# Antibody Fv variants against an MmcB-related protein

The target was the DNA repair protein MmcB-related protein from Alphaproteobacteria.

Target sequence: MGYAPLAEVTLPNGRRADLMALGRKGDIIIVEVKSGLEDFRIDRKWPDYAPYCDGFYFAVAPYFPEGILPDEPGLIVADAFGGAVIREAPVAPLAPARRKALTLAFARLGAMRAAGVKADTL

Starting Fv, numbered sequentially along each chain: VH: QVQLVQSGAEVKKPGSSVKVSCKASGGSFRKEPIGWVRQAPGQGLEWMGVIFPGFGVADYPQRFQGRVTITADESTATAYMELRSLRSDDTAVYYCARISSYDRGSDVFDYWGQGTLVTVSS VL: DIQMTQSPSSLSASVGDRVTITCRASDMISKFLNWYQHKPGEAPKLLIYSASNLHTGVPSRFSGSGSGTDFTLTINNLQPEDFATYYCQQLYSSDYSFGGGTKVEIK

Here is the predicted structure of the unmutated complex.
Amino acid sequence: MGYAPLAEVTLPNGRRADLMALGRKGDIIIVEVKSGLEDFRIDRKWPDYAPYCDGFYFAVAPYFPEGILPDEPGLIVADAFGGAVIREAPVAPLAPARRKALTLAFARLGAMRAAGVKADTL
Amino acid sequence: QVQLVQSGAEVKKPGSSVKVSCKASGGSFRKEPIGWVRQAPGQGLEWMGVIFPGFGVADYPQRFQGRVTITADESTATAYMELRSLRSDDTAVYYCARISSYDRGSDVFDYWGQGTLVTVSS
Amino acid sequence: DIQMTQSPSSLSASVGDRVTITCRASDMISKFLNWYQHKPGEAPKLLIYSASNLHTGVPSRFSGSGSGTDFTLTINNLQPEDFATYYCQQLYSSDYSFGGGTKVEIK
Repeated sequence: MGYAPLAEVTLPNGRRADLMALGRKGDIIIVEVKSGLEDFRIDRKWPDYAPYCDGFYFAVAPYFPEGILPDEPGLIVADAFGGAVIREAPVAPLAPARRKALTLAFARLGAMRAAGVKADTL
Repeated sequence: QVQLVQSGAEVKKPGSSVKVSCKASGGSFRKEPIGWVRQAPGQGLEWMGVIFPGFGVADYPQRFQGRVTITADESTATAYMELRSLRSDDTAVYYCARISSYDRGSDVFDYWGQGTLVTVSS
Repeated sequence: DIQMTQSPSSLSASVGDRVTITCRASDMISKFLNWYQHKPGEAPKLLIYSASNLHTGVPSRFSGSGSGTDFTLTINNLQPEDFATYYCQQLYSSDYSFGGGTKVEIK
């Protein structure tokens, strides 16, 4: 989908994003995957990702129960063959200085991993 | 309750450097950026740059690039601003401020240190 | 870099007056603008964020308006504690530049 992803990214607030991705236009999204039985619980901590992205999505399997997740975030339905955006995330643009810093941190983490350096923290 | 406490006043000679500290308490140091602002006598507020402790990234306006270094020490929850090659027109009160994200895209400087007077004279 | 021009640079007013301070950006900054109050010997204090939102604890006699390039801070029913210097700050670019300030003095 034109996004460059990093998996398992630990954010400064201590949360760990399942997927953080940078778009070709400089937009940043975070995706949290919900797949197991313990994932049926209402996720009340998803607003903690807001300072670190322009849009936030849950990603679920096709079988995931409708309505368990909050209505505001974006929704992706994905399986082994691909994914589809079912609901677009509300866009809440990052402040420019924050975007610049976050983009740099993303690039550094990506570069360290590419060089074989074990890193998961922005 | 977030509180920022700065180091004490300093008198410096031209050509030397100064390093002002800003100790944060009452919040998560990694989570919130620390910005630096100064005010020369009879002048307005002037932006000097920011450190994002959680990202390990600093950014500076062009006029301070090469003269200022802003750093953070997470173990002591302290940010530092070092200004090199001091001139008499660097005489000012130097403030640190915490940058908070209220709503997405709404960064604010809501907590300020008490200020540090730096006097540069021969 | 985005330059912020405040006017007037100073004004004299009496308790009870209504004062208006303007701030103009050299480029479009949408609503990414904050207002601060600064008194001698004290740190600056946030008043308004995102052009028009009052910060917690700020009296309702303060208000902000504008979008794009032209912004206004209005103080109704001026009080003795409101005599201070006021600054706008843009947060659209990473330079986070401030206006030159407006000193509000007792007439």

All structures and binding effects here were computed, and none was measured.

## VH F52S + G54D + S101Y

Next to the baseline, at this point the starting Fv, the VH F52S + G54D + S101Y variant was predicted to bind worse. It had no reliable pose from which to read new contacts. In the baseline, VH Phe52 in CDR-H2 lay against Ala97, Arg98 and Ala101 on a target helix. VH Gly54 only brushed target Pro12 and Leu122, and VH Ser101 in CDR-H3 brushed target Arg98. Losing the aromatic ring may have hurt, as may adding a charge beside nonpolar residues, but the edits could not be judged separately.

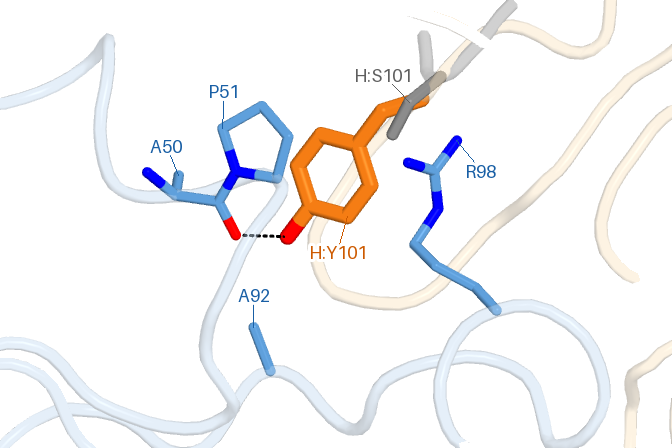
VH S101Y near target Ala50, Pro51, Ala92 and Arg98, with the old side chain gray, the new one orange and target residues blue. In every panel, a dashed line is a polar contact in that particular model; the discussion ignores those that don't recur across predictions.

## VH G54A + F55E and VL Y92L

Predicted affinity declined with VH G54A + F55E and VL Y92L, and the complex could not be modelled with confidence. VH Phe55 in CDR-H2 had covered a largely hydrophobic target patch of Pro12, Tyr52, Ala101, Leu102, Ala105 and Leu122. VH Gly54 and VL Tyr92 had only grazed the target, the latter at Pro96. Burying a carboxylate in such a patch is usually costly, which made F55E the likeliest cause, though it was not tested alone.

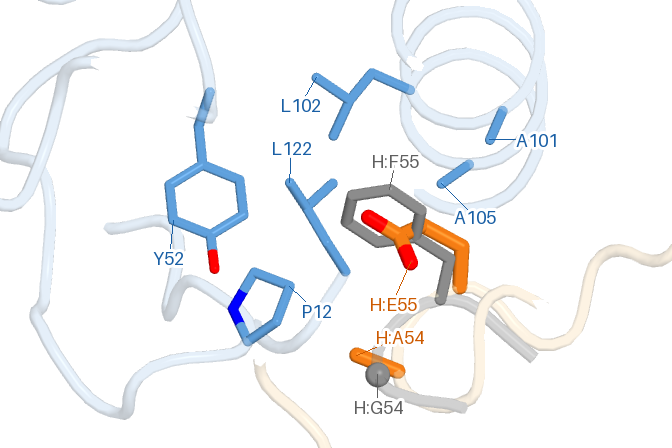
VH F55E and G54A with target Pro12, Tyr52, Ala101, Leu102, Ala105 and Leu122.

## VH F52Y

Variant VH F52Y was predicted to preserve affinity. Tyrosine kept the packing of phenylalanine against target Ala97, Arg98 and Ala101 and added a hydrogen bond to the Arg98 backbone. That bond may only have repaid the cost of taking the hydroxyl out of water. The baseline retained phenylalanine.

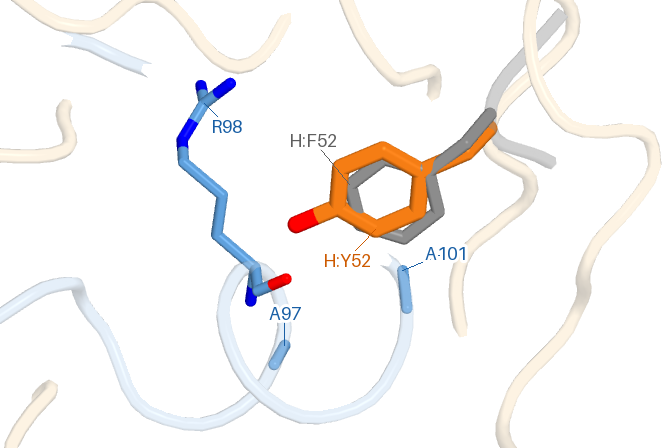
VH F52Y beside target Ala97, Arg98 and Ala101.

## VH K31F

The VH K31F variant was dropped, with weaker predicted binding. VH Lys31 in CDR-H1 had rested on Asn13 in a target loop, whereas the phenylalanine variant found no dependable pose. A rigid, nonpolar ring probably suited this polar spot less well than a flexible lysine did.

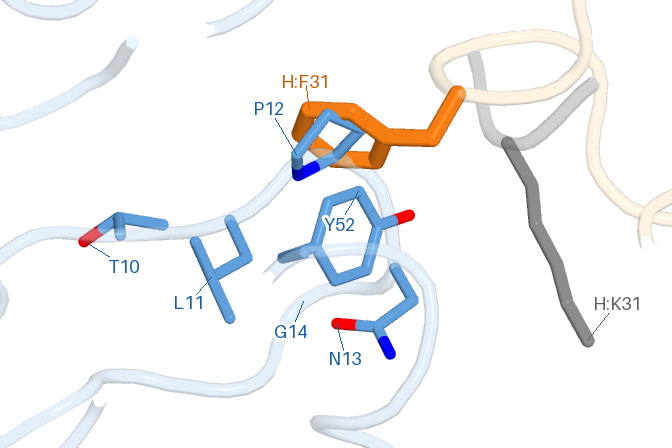
VH K31F laid onto the baseline pose, near target Pro12, Asn13, Gly14 and Tyr52.

## VH V57I

Compared with the baseline, VH V57I was predicted to bind better. VH Val57 in CDR-H2 had packed against Ala101 and Leu104 of the target helix. Isoleucine held those contacts and also reached target Ala105. Its extra carbon appeared to fill more of the nonpolar helix face while keeping the branched shape of valine. This variant became the baseline.

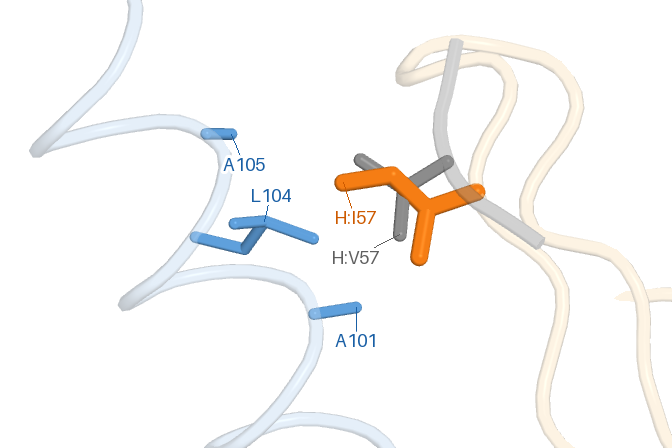
VH V57I against target Ala101, Leu104 and Ala105.

## VH G105Q

Computed affinity for VH G105Q stayed about level with the baseline. VH Gly105 in CDR-H3 had made only glancing contact with target Pro93 and Ala95, while glutamine packed against target Ala92 and Pro93. The backbone of VH Ile99 gained a hydrogen bond to target Arg98, but VH Arg104 lost its contact with target Ala92. These changes may have offset one another, and the edit was not kept.

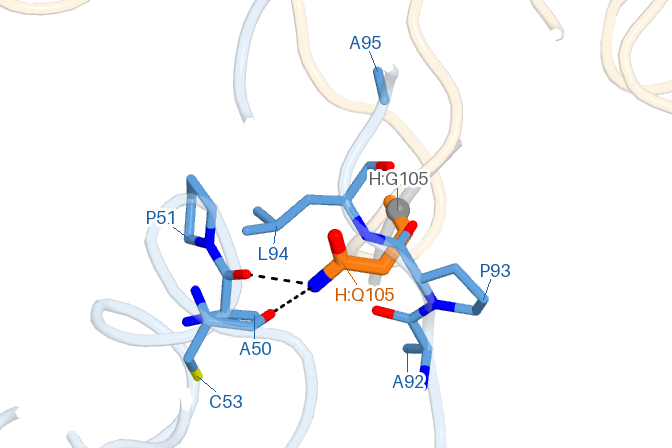
VH G105Q by the target loop from Ala92 to Ala95, with Ala50, Pro51 and Cys53.

## VH G105N

Variant VH G105N was predicted to enhance affinity. Where glycine had hardly met the target, asparagine hydrogen-bonded to the backbones of target Ala50, Cys53 and Ala92 and packed on Leu94. VH Ile99 gained its backbone hydrogen bond to target Arg98, and VH Asp107 now packed against that arginine. VH Phe55 lost contact with target Tyr52, and VH Arg104 with target Ala92.

Glutamine carries the same amide but had made none of the bonds that asparagine did. The shorter side chain therefore seemed to hold the amide at the right distance from the target backbone. The edit joined V57I in the baseline.

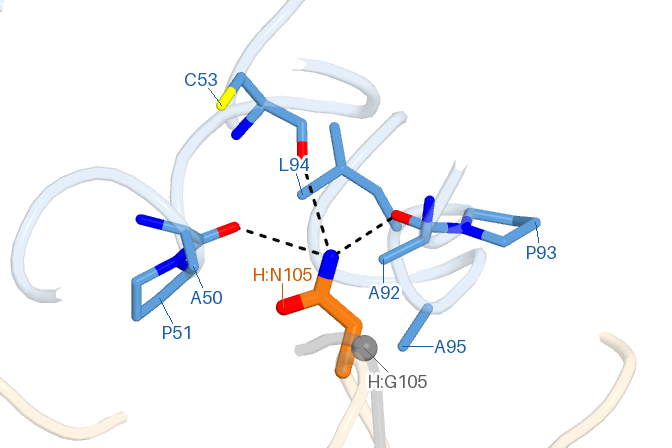
VH G105N among target Ala50, Cys53, Ala92, Pro93 and Leu94.

## VH G54D + D59Y + D107A

The VH G54D + D59Y + D107A variant was set aside, with far weaker predicted binding and no trustworthy pose. In the baseline, VH Asp59 in CDR-H2 formed a salt bridge with target Lys100. VH Asp107 in CDR-H3 formed another with target Arg98 and also packed on Ala95. Removing these acids plausibly left the basic residues of the helix without partners. G54D again placed a charge near target Pro12 and Leu122, however, so the loss could not be assigned to the salt bridges alone.

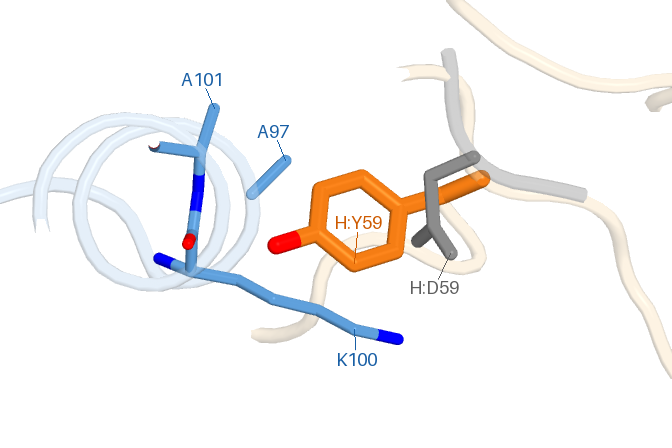
VH D59Y laid onto the baseline pose, near target Ala97, Lys100 and Ala101.

## VH F55L and VL Y92R + S93D

Against the baseline, the variant with VH F55L and VL Y92R + S93D was predicted to bind better. Leucine kept the contacts of VH Phe55 with target Pro12, Ala101, Leu102 and Leu122, giving up Ala105. VH Arg30 gained a hydrogen bond to the backbone of target Pro12. In CDR-L3, VL positions 92 and 93 merely grazed target Pro96 both before and after.

The hydrophobic patch thus seemed to accept an aliphatic side chain in place of a ring. The contacts did not reveal which edit supplied the gain, and all three were carried forward.

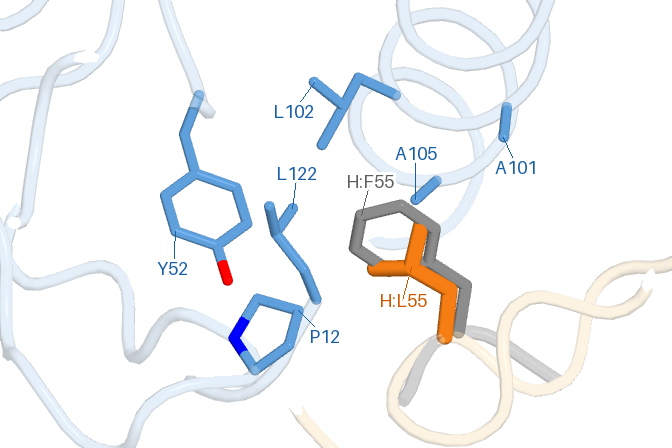
VH F55L with target Pro12, Tyr52, Ala101, Leu102, Ala105 and Leu122.

## VL D93V

Predicted affinity with VL D93V did not depart appreciably from the baseline. Valine, like aspartate, only skimmed target Pro96, and VH Arg30 lost its hydrogen bond to the backbone of target Pro12. Neither that bond nor the charge at VL position 93 appeared essential. Aspartate stayed in the baseline.

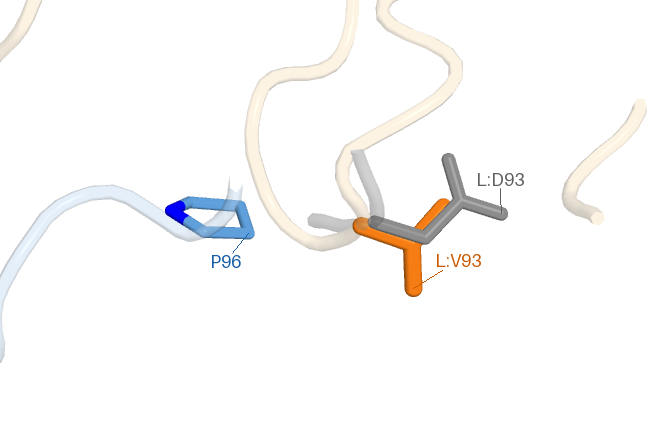
VL D93V near target Pro96.

## VL F32W

Variant VL F32W was modelled as roughly neutral for affinity. Neither phenylalanine nor tryptophan at this CDR-L1 position made lasting contact with the target, so the larger ring probably had nothing more to bury. The baseline was unchanged.

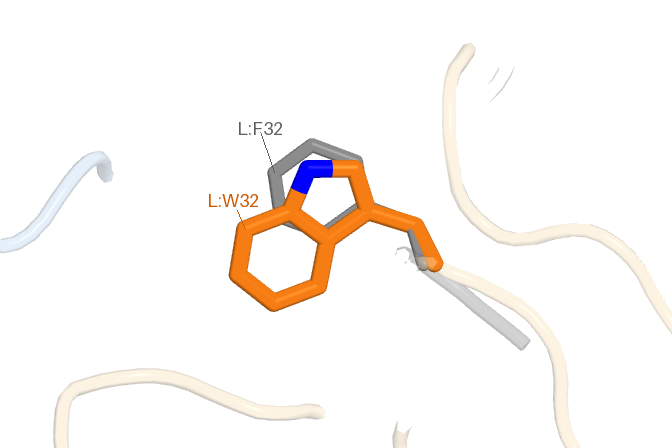
VL F32W, with no target residue close enough to be drawn.

## VH K31S and VL S30E + F32W

The variant with VH K31S and VL S30E + F32W was a keeper, with stronger predicted binding. VH Ser31 packed against target Pro12 as well as Asn13, which lysine had already reached. VH Arg30 traded its hydrogen bond to the target Pro12 backbone for packing on that residue, and VH Glu32 lost a salt bridge with target Arg98. Neither VL position contacted the target steadily, before or after.

A small residue may have let CDR-H1 settle closer to the target loop, which would also fit the poor result with phenylalanine at VH position 31. F32W had been neutral alone, but K31S and S30E were never separated, and the added negative charge could have acted at a distance. All three edits entered the baseline.

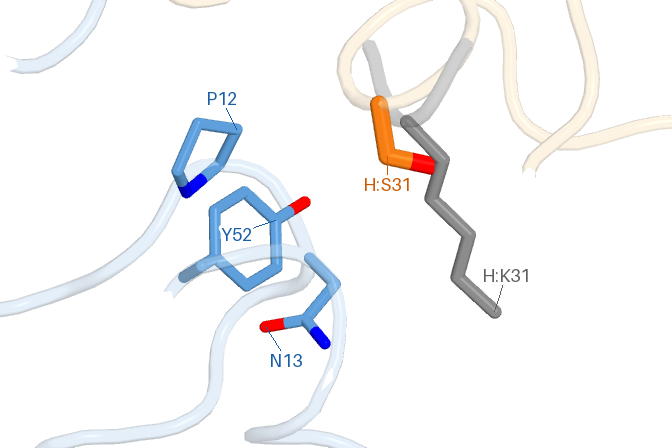
VH K31S near target Pro12, Asn13 and Tyr52.

## VH S101E and VL W32F + D93S

Relative to the baseline, the variant with VH S101E and VL W32F + D93S was predicted to bind far worse. The edited residues changed little in their own contacts. VH Glu101 only brushed target Pro51 and Arg98, as serine had, and formed no salt bridge. VL position 32 remained away from the target, and VL position 93 still grazed target Pro96.

Elsewhere, VH Asn105 lost its hydrogen bonds to the backbones of target Ala50 and Cys53. VH Ser31 lost contact with target Pro12, while VH Arg30 regained its bond to that residue's backbone. Since earlier single edits at both VL positions had been neutral, the most plausible reading was that glutamate disturbed CDR-H3, although no variant isolated it. The baseline stood.

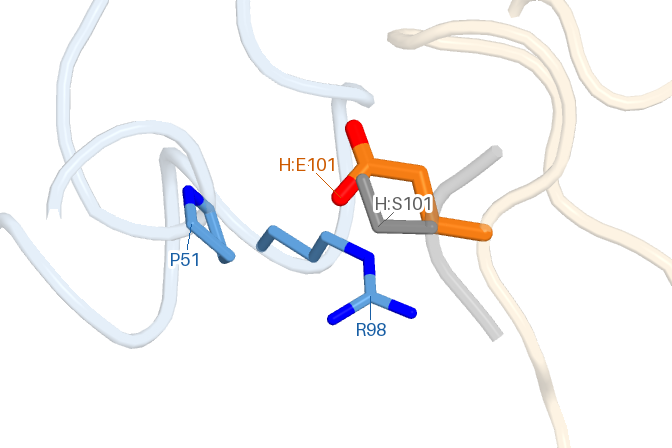
VH S101E beside target Pro51 and Arg98.

## VH I99W + S101K + N105L

Computed affinity fell from the baseline with VH I99W + S101K + N105L. VH Trp99 kept the backbone hydrogen bond to target Arg98 and added packing on Ala95, Ala97 and Arg98. VH Lys101 packed on target Ala50 and Pro51. VH Leu105, however, touched only target Ala92, losing the hydrogen bonds of asparagine and its packing on Pro93 and Leu94.

The surroundings shifted too. VH Arg104 reached target Trp46 and Pro47, and the packing of VH Asp59 moved from target Lys100 to Ala97. VH Pro33 lost contact with target Arg98, and VH Asp107 with target Ala95. The added bulk apparently did not make up for the missing amide, though the other edits may have shared the blame. None was kept.

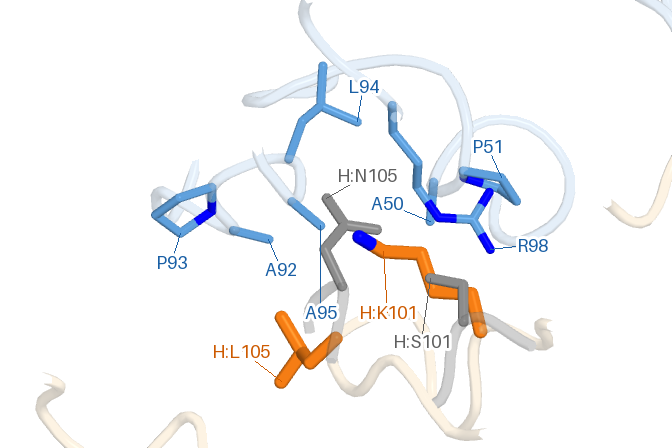
VH N105L and S101K near target Ala50, Pro51, Ala92 to Ala95 and Arg98.

## VH R30H

Variant VH R30H was expected to leave affinity about the same. Histidine packed on target Pro12 as arginine had, suggesting that this CDR-H1 contact did not need arginine specifically. VH Pro33 and Asp107 lost their packing on target Arg98, and VH Ile99 its backbone hydrogen bond to it. The contacts did not explain why these losses cost so little. The baseline kept arginine.

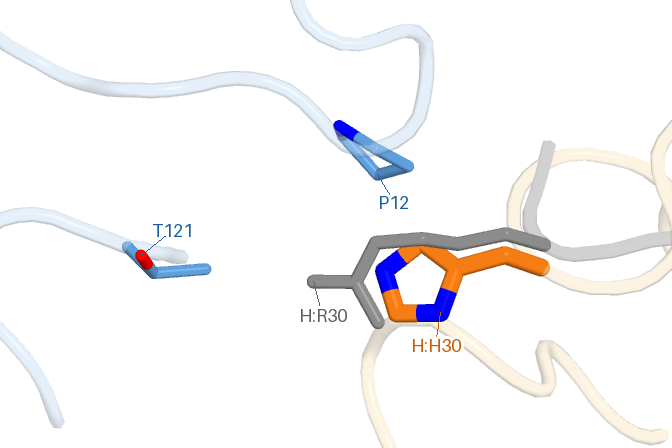
VH R30H near target Pro12 and Thr121.

## Final design

The best design carried VH K31S + F55L + V57I + G105N and VL S30E + F32W + Y92R + S93D. It was predicted to bind far better than the starting Fv, through a confidently modelled interface.

Final sequence: VH: QVQLVQSGAEVKKPGSSVKVSCKASGGSFRSEPIGWVRQAPGQGLEWMGVIFPGLGIADYPQRFQGRVTITADESTATAYMELRSLRSDDTAVYYCARISSYDRNSDVFDYWGQGTLVTVSS VL: DIQMTQSPSSLSASVGDRVTITCRASDMIEKWLNWYQHKPGEAPKLLIYSASNLHTGVPSRFSGSGSGTDFTLTINNLQPEDFATYYCQQLRDSDYSFGGGTKVEIK

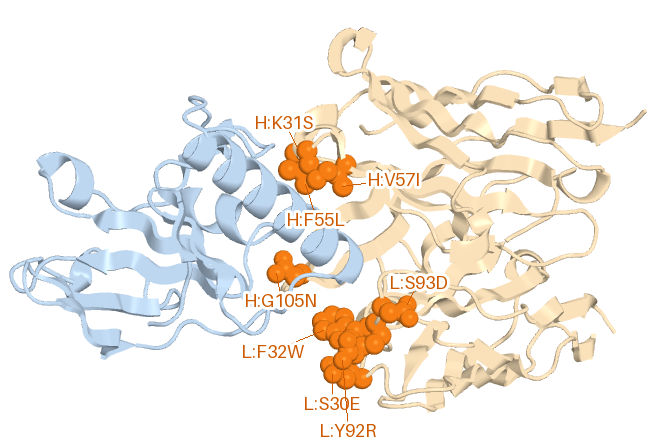
The final complex, with the target pale blue, the Fv pale orange and side chains that differ from the start as orange spheres.

## What the predictions favored

The interface centered on the target helix from Pro96 to Ala105. The predictions favored nonpolar CDR-H2 side chains against it: an aromatic ring at VH 52, leucine or phenylalanine at VH 55, and isoleucine over valine at VH 57. VH Asp59 and Asp107 paired with target Lys100 and Arg98, while VL Ser94 and Tyr96 covered target Pro96 and Ala97.

Beside the helix, the target offered backbone hydrogen bonds at Ala50, Cys53 and Ala92. Asparagine at VH 105 satisfied them, whereas glutamine and leucine did not. At target Pro12 and Asn13, the best design used a small polar residue at VH 31. VH 30, VL 32 and VL 93 tolerated the single edits tried.

The predictions argued against phenylalanine at VH 31. More tentatively, because these edits came only in combinations, they also disfavored an acid at VH 55, replacing VH Gly54, enlarging VH Ser101, and removing the ring at VH 52 or the aspartates at VH 59 and 107.